Interviewer: What chemical problem does this site pose?

Designer: A binder has to fit a mixed surface, where loop prolines and a helix tryptophan lie among polar and charged side chains. It must cover the nonpolar parts without stranding the polar ones. The target is 6-carboxy-5,6,7,8-tetrahydropterin synthase from Nitrospirota, and the binder is a nanobody. Structures and outcomes alike are computed rather than measured, with each effect judged by comparing predicted interfaces.

Interviewer: The target sequence is: MYEIKVITTISAAHSLRNYPGDCKNIHGHNYKVEVVMQSEGLDNLGMAIDFRMLRQEIERLLQTLDHTYINDKPPFDTINPTAENLSQWIYDTLSKKLNRDIARVCRVNVWENENSSASYFD

The starting nanobody is: EVQLVESGGGVVQPGGSLRLSCAASGFTVDGTTMYWYRQAAGIERELIASIFNERMIAYVDSVKGRFTISRDNSENTMYLQMNSLRAEDTGLYYCAALVDNEDDDSPPYREYWGQGTLVTVSS

Modelled complex:
Amino acid sequence: MYEIKVITTISAAHSLRNYPGDCKNIHGHNYKVEVVMQSEGLDNLGMAIDFRMLRQEIERLLQTLDHTYINDKPPFDTINPTAENLSQWIYDTLSKKLNRDIARVCRVNVWENENSSASYFD
Amino acid sequence: EVQLVESGGGVVQPGGSLRLSCAASGFTVDGTTMYWYRQAAGIERELIASIFNERMIAYVDSVKGRFTISRDNSENTMYLQMNSLRAEDTGLYYCAALVDNEDDDSPPYREYWGQGTLVTVSS
Repeated sequence: MYEIKVITTISAAHSLRNYPGDCKNIHGHNYKVEVVMQSEGLDNLGMAIDFRMLRQEIERLLQTLDHTYINDKPPFDTINPTAENLSQWIYDTLSKKLNRDIARVCRVNVWENENSSASYFD
Repeated sequence: EVQLVESGGGVVQPGGSLRLSCAASGFTVDGTTMYWYRQAAGIERELIASIFNERMIAYVDSVKGRFTISRDNSENTMYLQMNSLRAEDTGLYYCAALVDNEDDDSPPYREYWGQGTLVTVSS
């Protein structure tokens, strides 16, 4: 088994509906997003997945959040954009685009800052 | 061409149940954020439920515990199971979807609506 990992960062604002305290107000984070894929084999070039293709798909998704207020983007127009929900949404969305016969998204980590993160995995 | 077609509305007594369907064409419901709205006479349309997938669902407080939103990816259809119906649930029920705009133009997605299906709760 091979693991392939891409890390990228975005800056975005959000608010948490019905949260007791200041997080119910709009505030920003520099999010670090780590996407991990597993592969059972290599292609004829000895690669599990082309990093350039993987990065492009990840960046295409995350650009829709970068420099935005996440609460305006579905499904976060109704669901609280917690790090947990972001990690699951990224996982589910990228899995549909990237999963193949021998390779799949296995984990997504979302850091709100350098000390706090949430992960979704299957 | 994107289309949303609601069905399943009707007349029911208080305490009764109905199941609404929203058949989608022109896009895949799996991975699309979809919504149920309702509109009573003389009142603005209100959001009542949303779904991205089975783990990412939201309800307004007035229907929580009574209504269940779901989807069937193989039939490309979203559902609203309505239980314990009350007179104030009477109205026209619409489904809606925010479908990704693949052109990368702003806005990143387009809003589509069904025609609505009428629910009447009366004795």

Numbering is sequential along each chain, with no antibody scheme. What does the binder mutation F52L do in CDR2?

Designer: It ranks far worse than the starting design, our incumbent. The binder's F52 rests against the target's P75 and W89, whereas the leucine variant has no reliable pose. Leucine is also hydrophobic, so the ring's size or flat face probably matters.

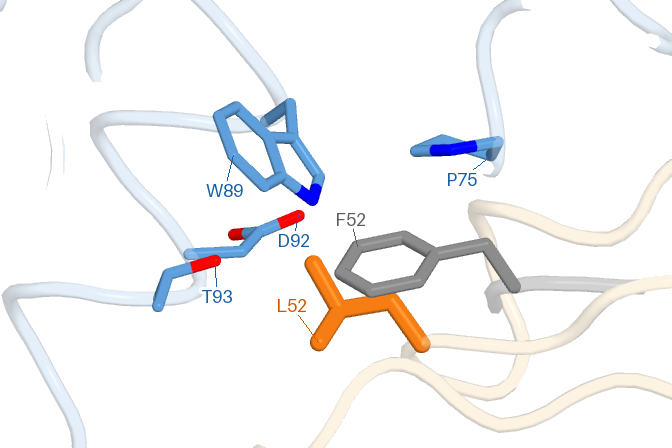
F52L is shown with the old side chain in gray, the new one in orange, and target residues P75, W89, D92 and T93 in blue. Only one of the repeated predictions is pictured each time, with dashes for its possible hydrogen bonds; the description keeps to bonds found in a majority of the models.

Interviewer: And Y35L, in CDR1?

Designer: That is expected to reduce affinity greatly. Y35 lies against the target's D77 and hydrogen-bonds to it. Leucine's side chain cannot make that bond, which may be why the variant cannot be placed with confidence.

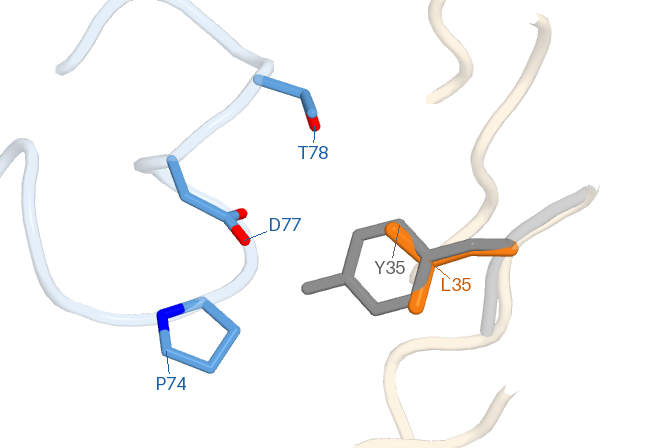
Y35L is laid onto the earlier pose beside target P74, D77 and T78.

Interviewer: How does S50D fare in CDR2?

Designer: It ranks far worse. S50 touches and hydrogen-bonds to the target's T78, while aspartate leaves the pose uncertain. A larger, charged group may fit poorly against this loop.

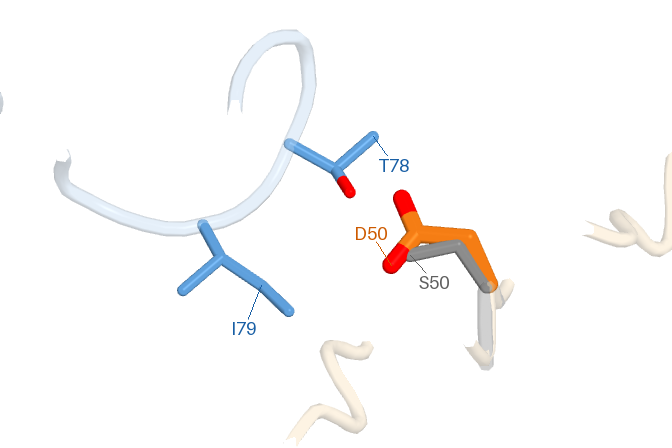
S50D is overlaid on the earlier pose near target T78 and I79.

Interviewer: What about F52T?

Designer: Predicted affinity falls sharply, and no dependable pose emerges. Small, polar threonine seems unable to replace the ring against target P75 and W89, consistent with the leucine result.

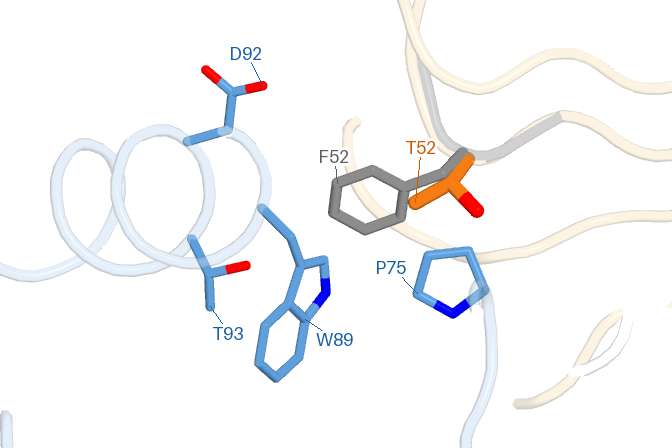
F52T is placed on the earlier pose by target P75, W89, D92 and T93.

Interviewer: What happens with M56N, also in CDR2?

Designer: It ranks far below the incumbent. M56 nestles among the target's F76, I79, N85, Q88 and W89. The variant's placement is unresolved, but asparagine is plausibly too short and polar for that partly hydrophobic patch.

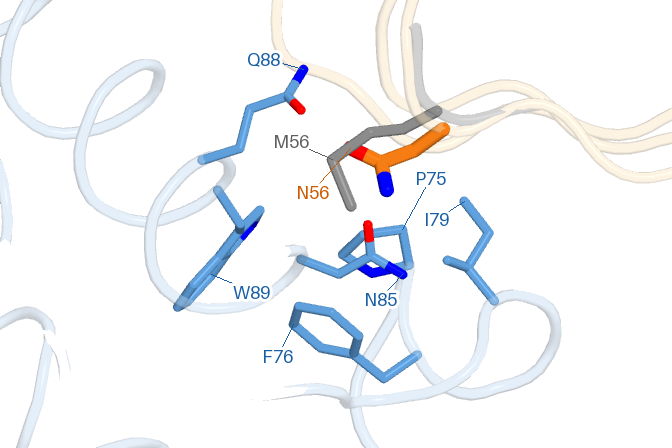
M56N is laid onto the earlier pose among target F76, I79, N85, Q88 and W89.

Interviewer: And S50L?

Designer: A large loss of affinity is expected, with no trustworthy pose. Leucine removes the hydroxyl available to target T78 and adds bulk, and either could be responsible.

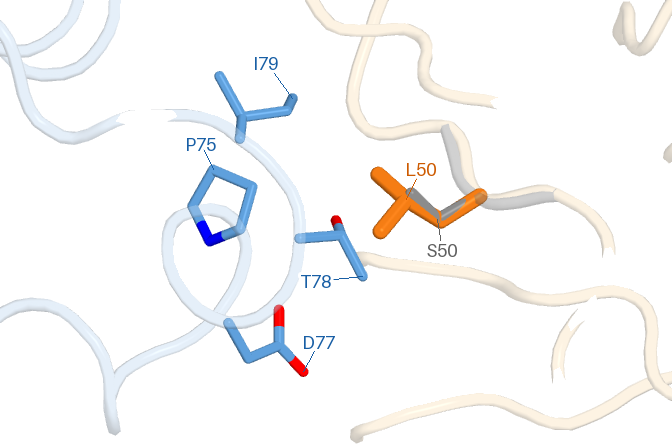
S50L is overlaid on the earlier pose beside target P75, D77, T78 and I79.

Interviewer: What does T33W do in CDR1?

Designer: It ranks far worse. T33 sits against the target's P74 and P75. Tryptophan may crowd those prolines, though the variant's geometry is too uncertain to show it.

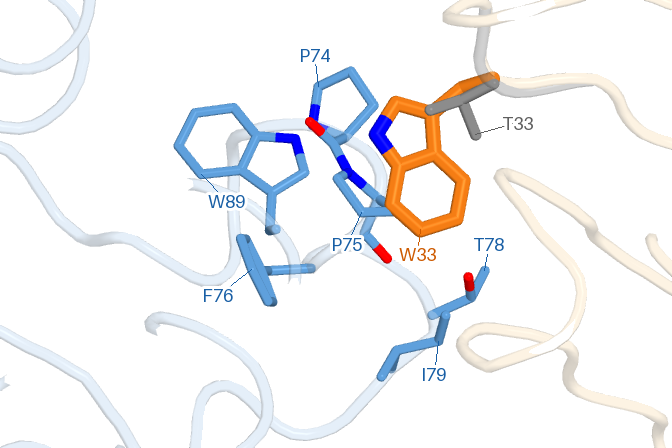
T33W is set on the earlier pose near target P74, P75, F76 and W89.

Interviewer: And T33I?

Designer: This ranks worse, though less severely. Isoleucine keeps threonine's branching but loses its hydroxyl, and no reliable pose shows whether the contact with the target prolines survives.

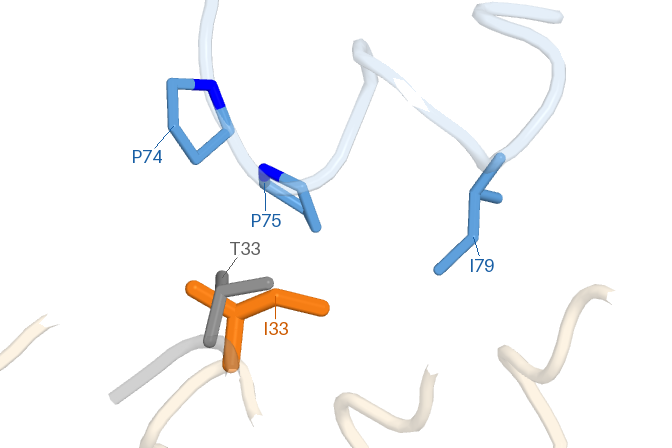
T33I appears with target P74, P75 and I79.

Interviewer: How about T33V?

Designer: It is expected to reduce affinity greatly, again without a settled pose. Valine nearly matches threonine in shape, so bulk alone cannot explain this position. The hydroxyl may matter, but the proline contacts don't explain why, or why isoleucine costs less.

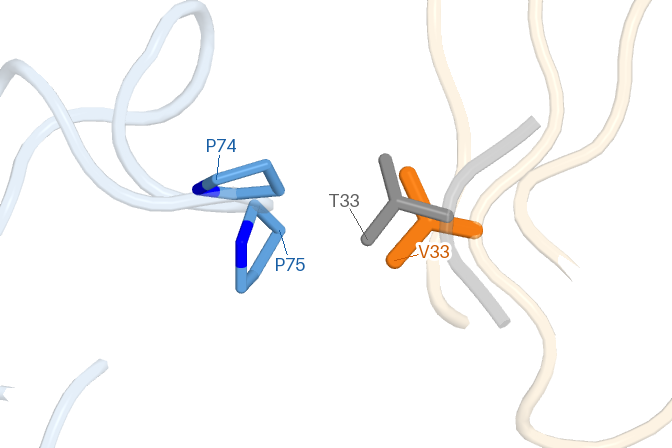
T33V is shown beside target P74 and P75.

Interviewer: What comes of G31W, in the same loop?

Designer: The variant ranks far worse. G31 only grazes the target's K96, and with tryptophan the binding mode is unclear. The loop may need glycine's small size or backbone freedom, since that faint contact explains little.

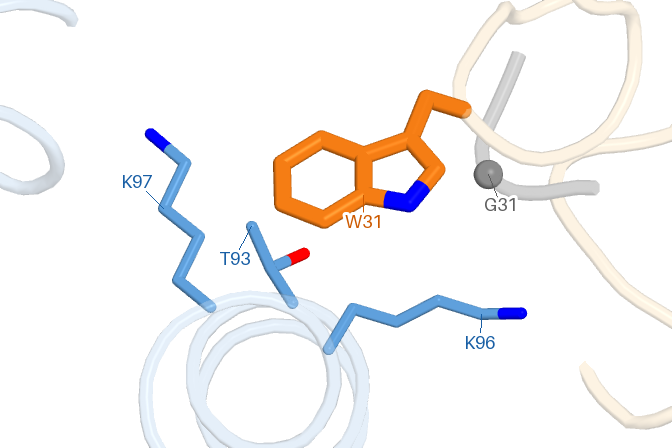
G31W appears near target T93, K96 and K97.

Interviewer: And R55K, in CDR2?

Designer: Affinity is predicted to drop. R55 leans on target Q88, forms a salt bridge with D92 and hydrogen-bonds to Y120. Lysine keeps the charge but yields no convincing pose, suggesting that arginine's reach and branched hydrogen-bonding tip contribute.

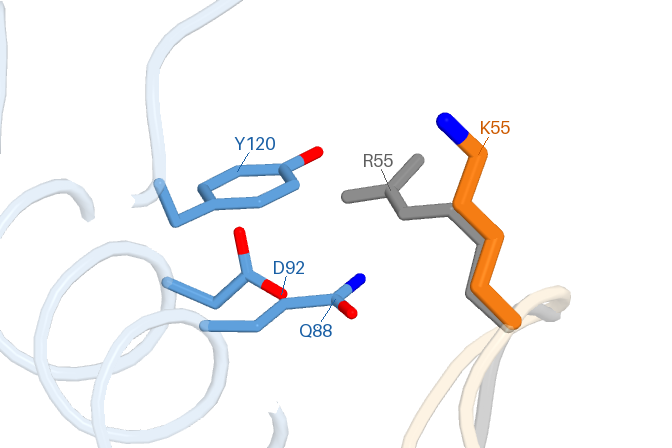
R55K is drawn with target Q88, D92 and Y120.

Interviewer: Where does S50H rank?

Designer: Far worse, with its placement in doubt. Histidine can form hydrogen bonds, but its ring probably cannot fit where serine meets target T78. Like aspartate and leucine, it is larger than serine.

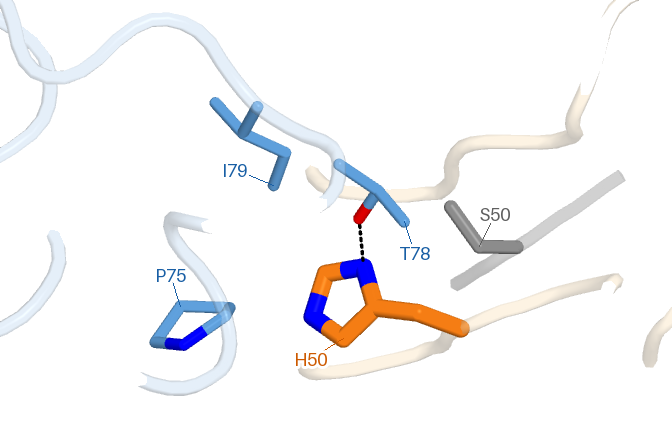
S50H is shown by target P75, T78 and I79.

Interviewer: What does L98F do in CDR3?

Designer: It is expected to enhance affinity, and this variant becomes the incumbent. Both side chains contact the target's P74, while the binder's Y109 loses its contact with that proline. Aromatic faces stack well against proline rings, so phenylalanine may cover it better.

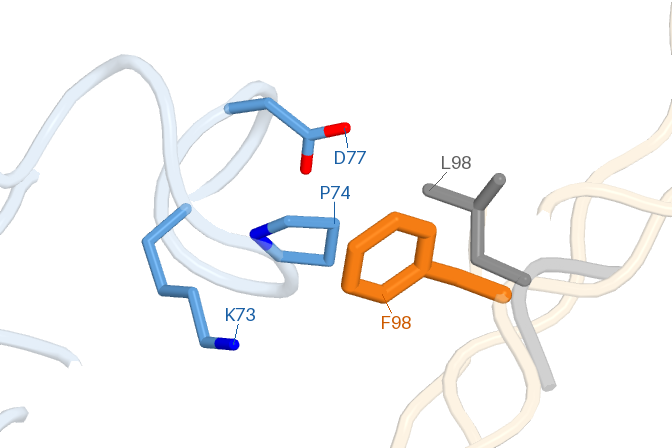
L98F appears beside target K73, P74 and D77.

Interviewer: With F98 carried forward, what about M56F?

Designer: It ranks worse, so methionine stays. Both residues touch target I79, N85 and W89, but phenylalanine trades the incumbent's F76 contact for Q88. A flexible chain may follow this surface better than a rigid ring.

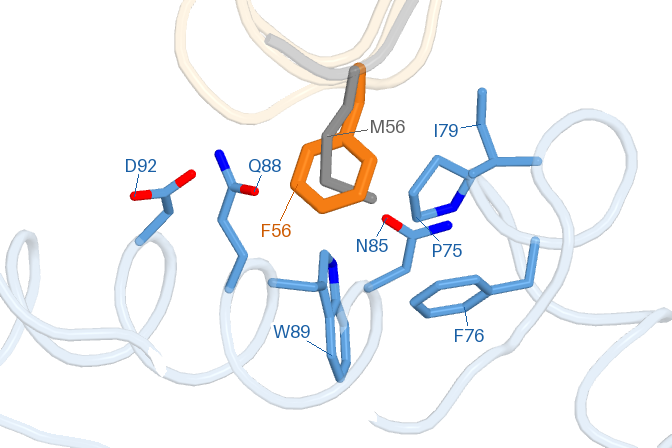
M56F is shown among target F76, I79, N85, Q88 and W89.

Interviewer: And F98D?

Designer: Expected affinity drops steeply, and the pose becomes unreliable. A small carboxylate replaces the ring on target P74. Together with leucine and phenylalanine, this suggests that the position favors a broad nonpolar surface.

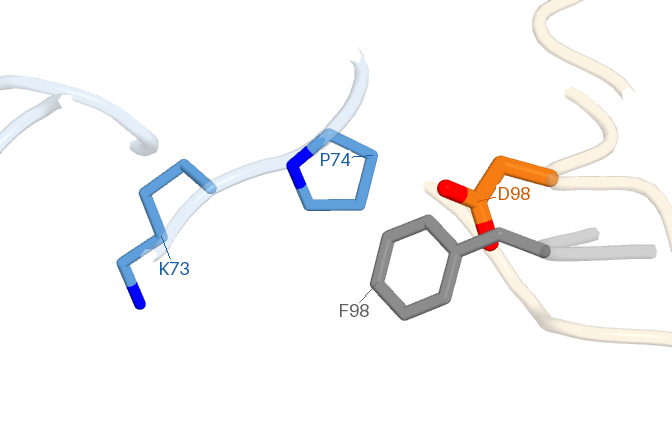
F98D is drawn with target K73 and P74.

Interviewer: How does S50L fare with F98 present?

Designer: It again ranks far worse and cannot be placed reliably. F98 apparently does not compensate for losing serine's fit and hydrogen bond at target T78.

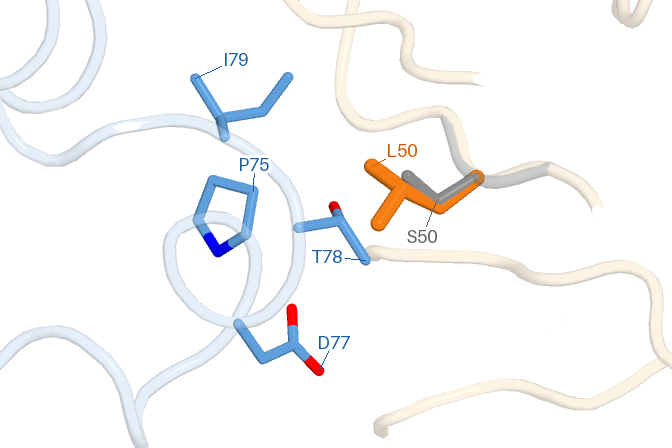
S50L is laid onto the earlier pose near target P75, D77, T78 and I79.

Interviewer: What about E111M, in CDR3?

Designer: It ranks far better and becomes the incumbent. E111 has no consistent target contact, and M111 merely brushes target P74. Elsewhere, the binder's framework L47 gains contact with target T78, binder F52 with target D92, and binder F98 with target T64. Meanwhile F52 leaves target P75, R55 stops packing against target Q88, and M56 leaves target F76. Methionine's own contact hardly explains the gain. Removing a negative charge near the target loop may let the binder settle differently.

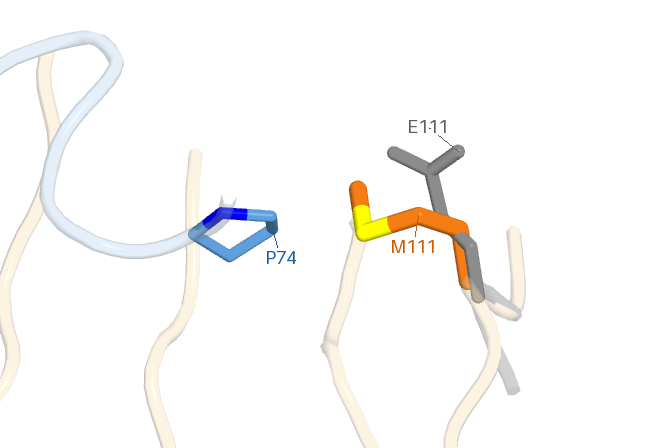
E111M is shown near target P74, with the old binder laid onto the new pose.

Interviewer: Which design is best overall?

Designer: L98F+E111M, which ranks far better than the start. Its sequence is: EVQLVESGGGVVQPGGSLRLSCAASGFTVDGTTMYWYRQAAGIERELIASIFNERMIAYVDSVKGRFTISRDNSENTMYLQMNSLRAEDTGLYYCAAFVDNEDDDSPPYRMYWGQGTLVTVSS

Its predicted interface is moderately confident. There, CDR3 also meets the target's helices, with binder P108 against target R60 and Q63, and binder Y109 against target R60, L61 and T64. The binder's D100 forms salt bridges with target R60 and K97, though it lies near the target's like-charged E57. Binder E102 also pairs with K97.

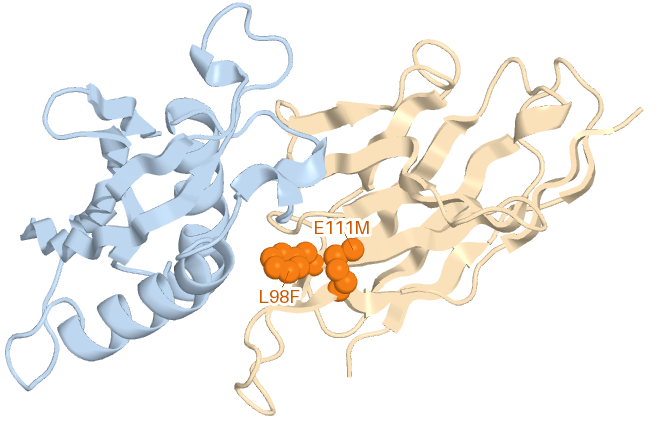
The whole final complex shows the target in pale blue and the binder in pale orange, with side chains that differ from the start as orange spheres.

Interviewer: So what does this target want from a binder?

Designer: The predictions favor an aromatic ring at binder position 98 against target P74, another at 52 against target W89, and flexible methionine at 56 beside target I79. At 111 they prefer methionine to glutamate, perhaps indirectly. Along the target loop they favor hydroxyl-bearing binder residues: T33 by the prolines, Y35 bonding to D77, and small S50 bonding to T78. Arginine is preferred to lysine at 55 in the starting design, although it is not among the final contacts. The binder's N53 bond to target D92 and the CDR3 salt bridges look useful, but no variant tests them.

The predictions disfavor bulk at 31 and 50, nonpolar replacements at 33, loss of the rings at 35 and 52, a short polar or rigid aromatic side chain at 56, and a negative charge at 98.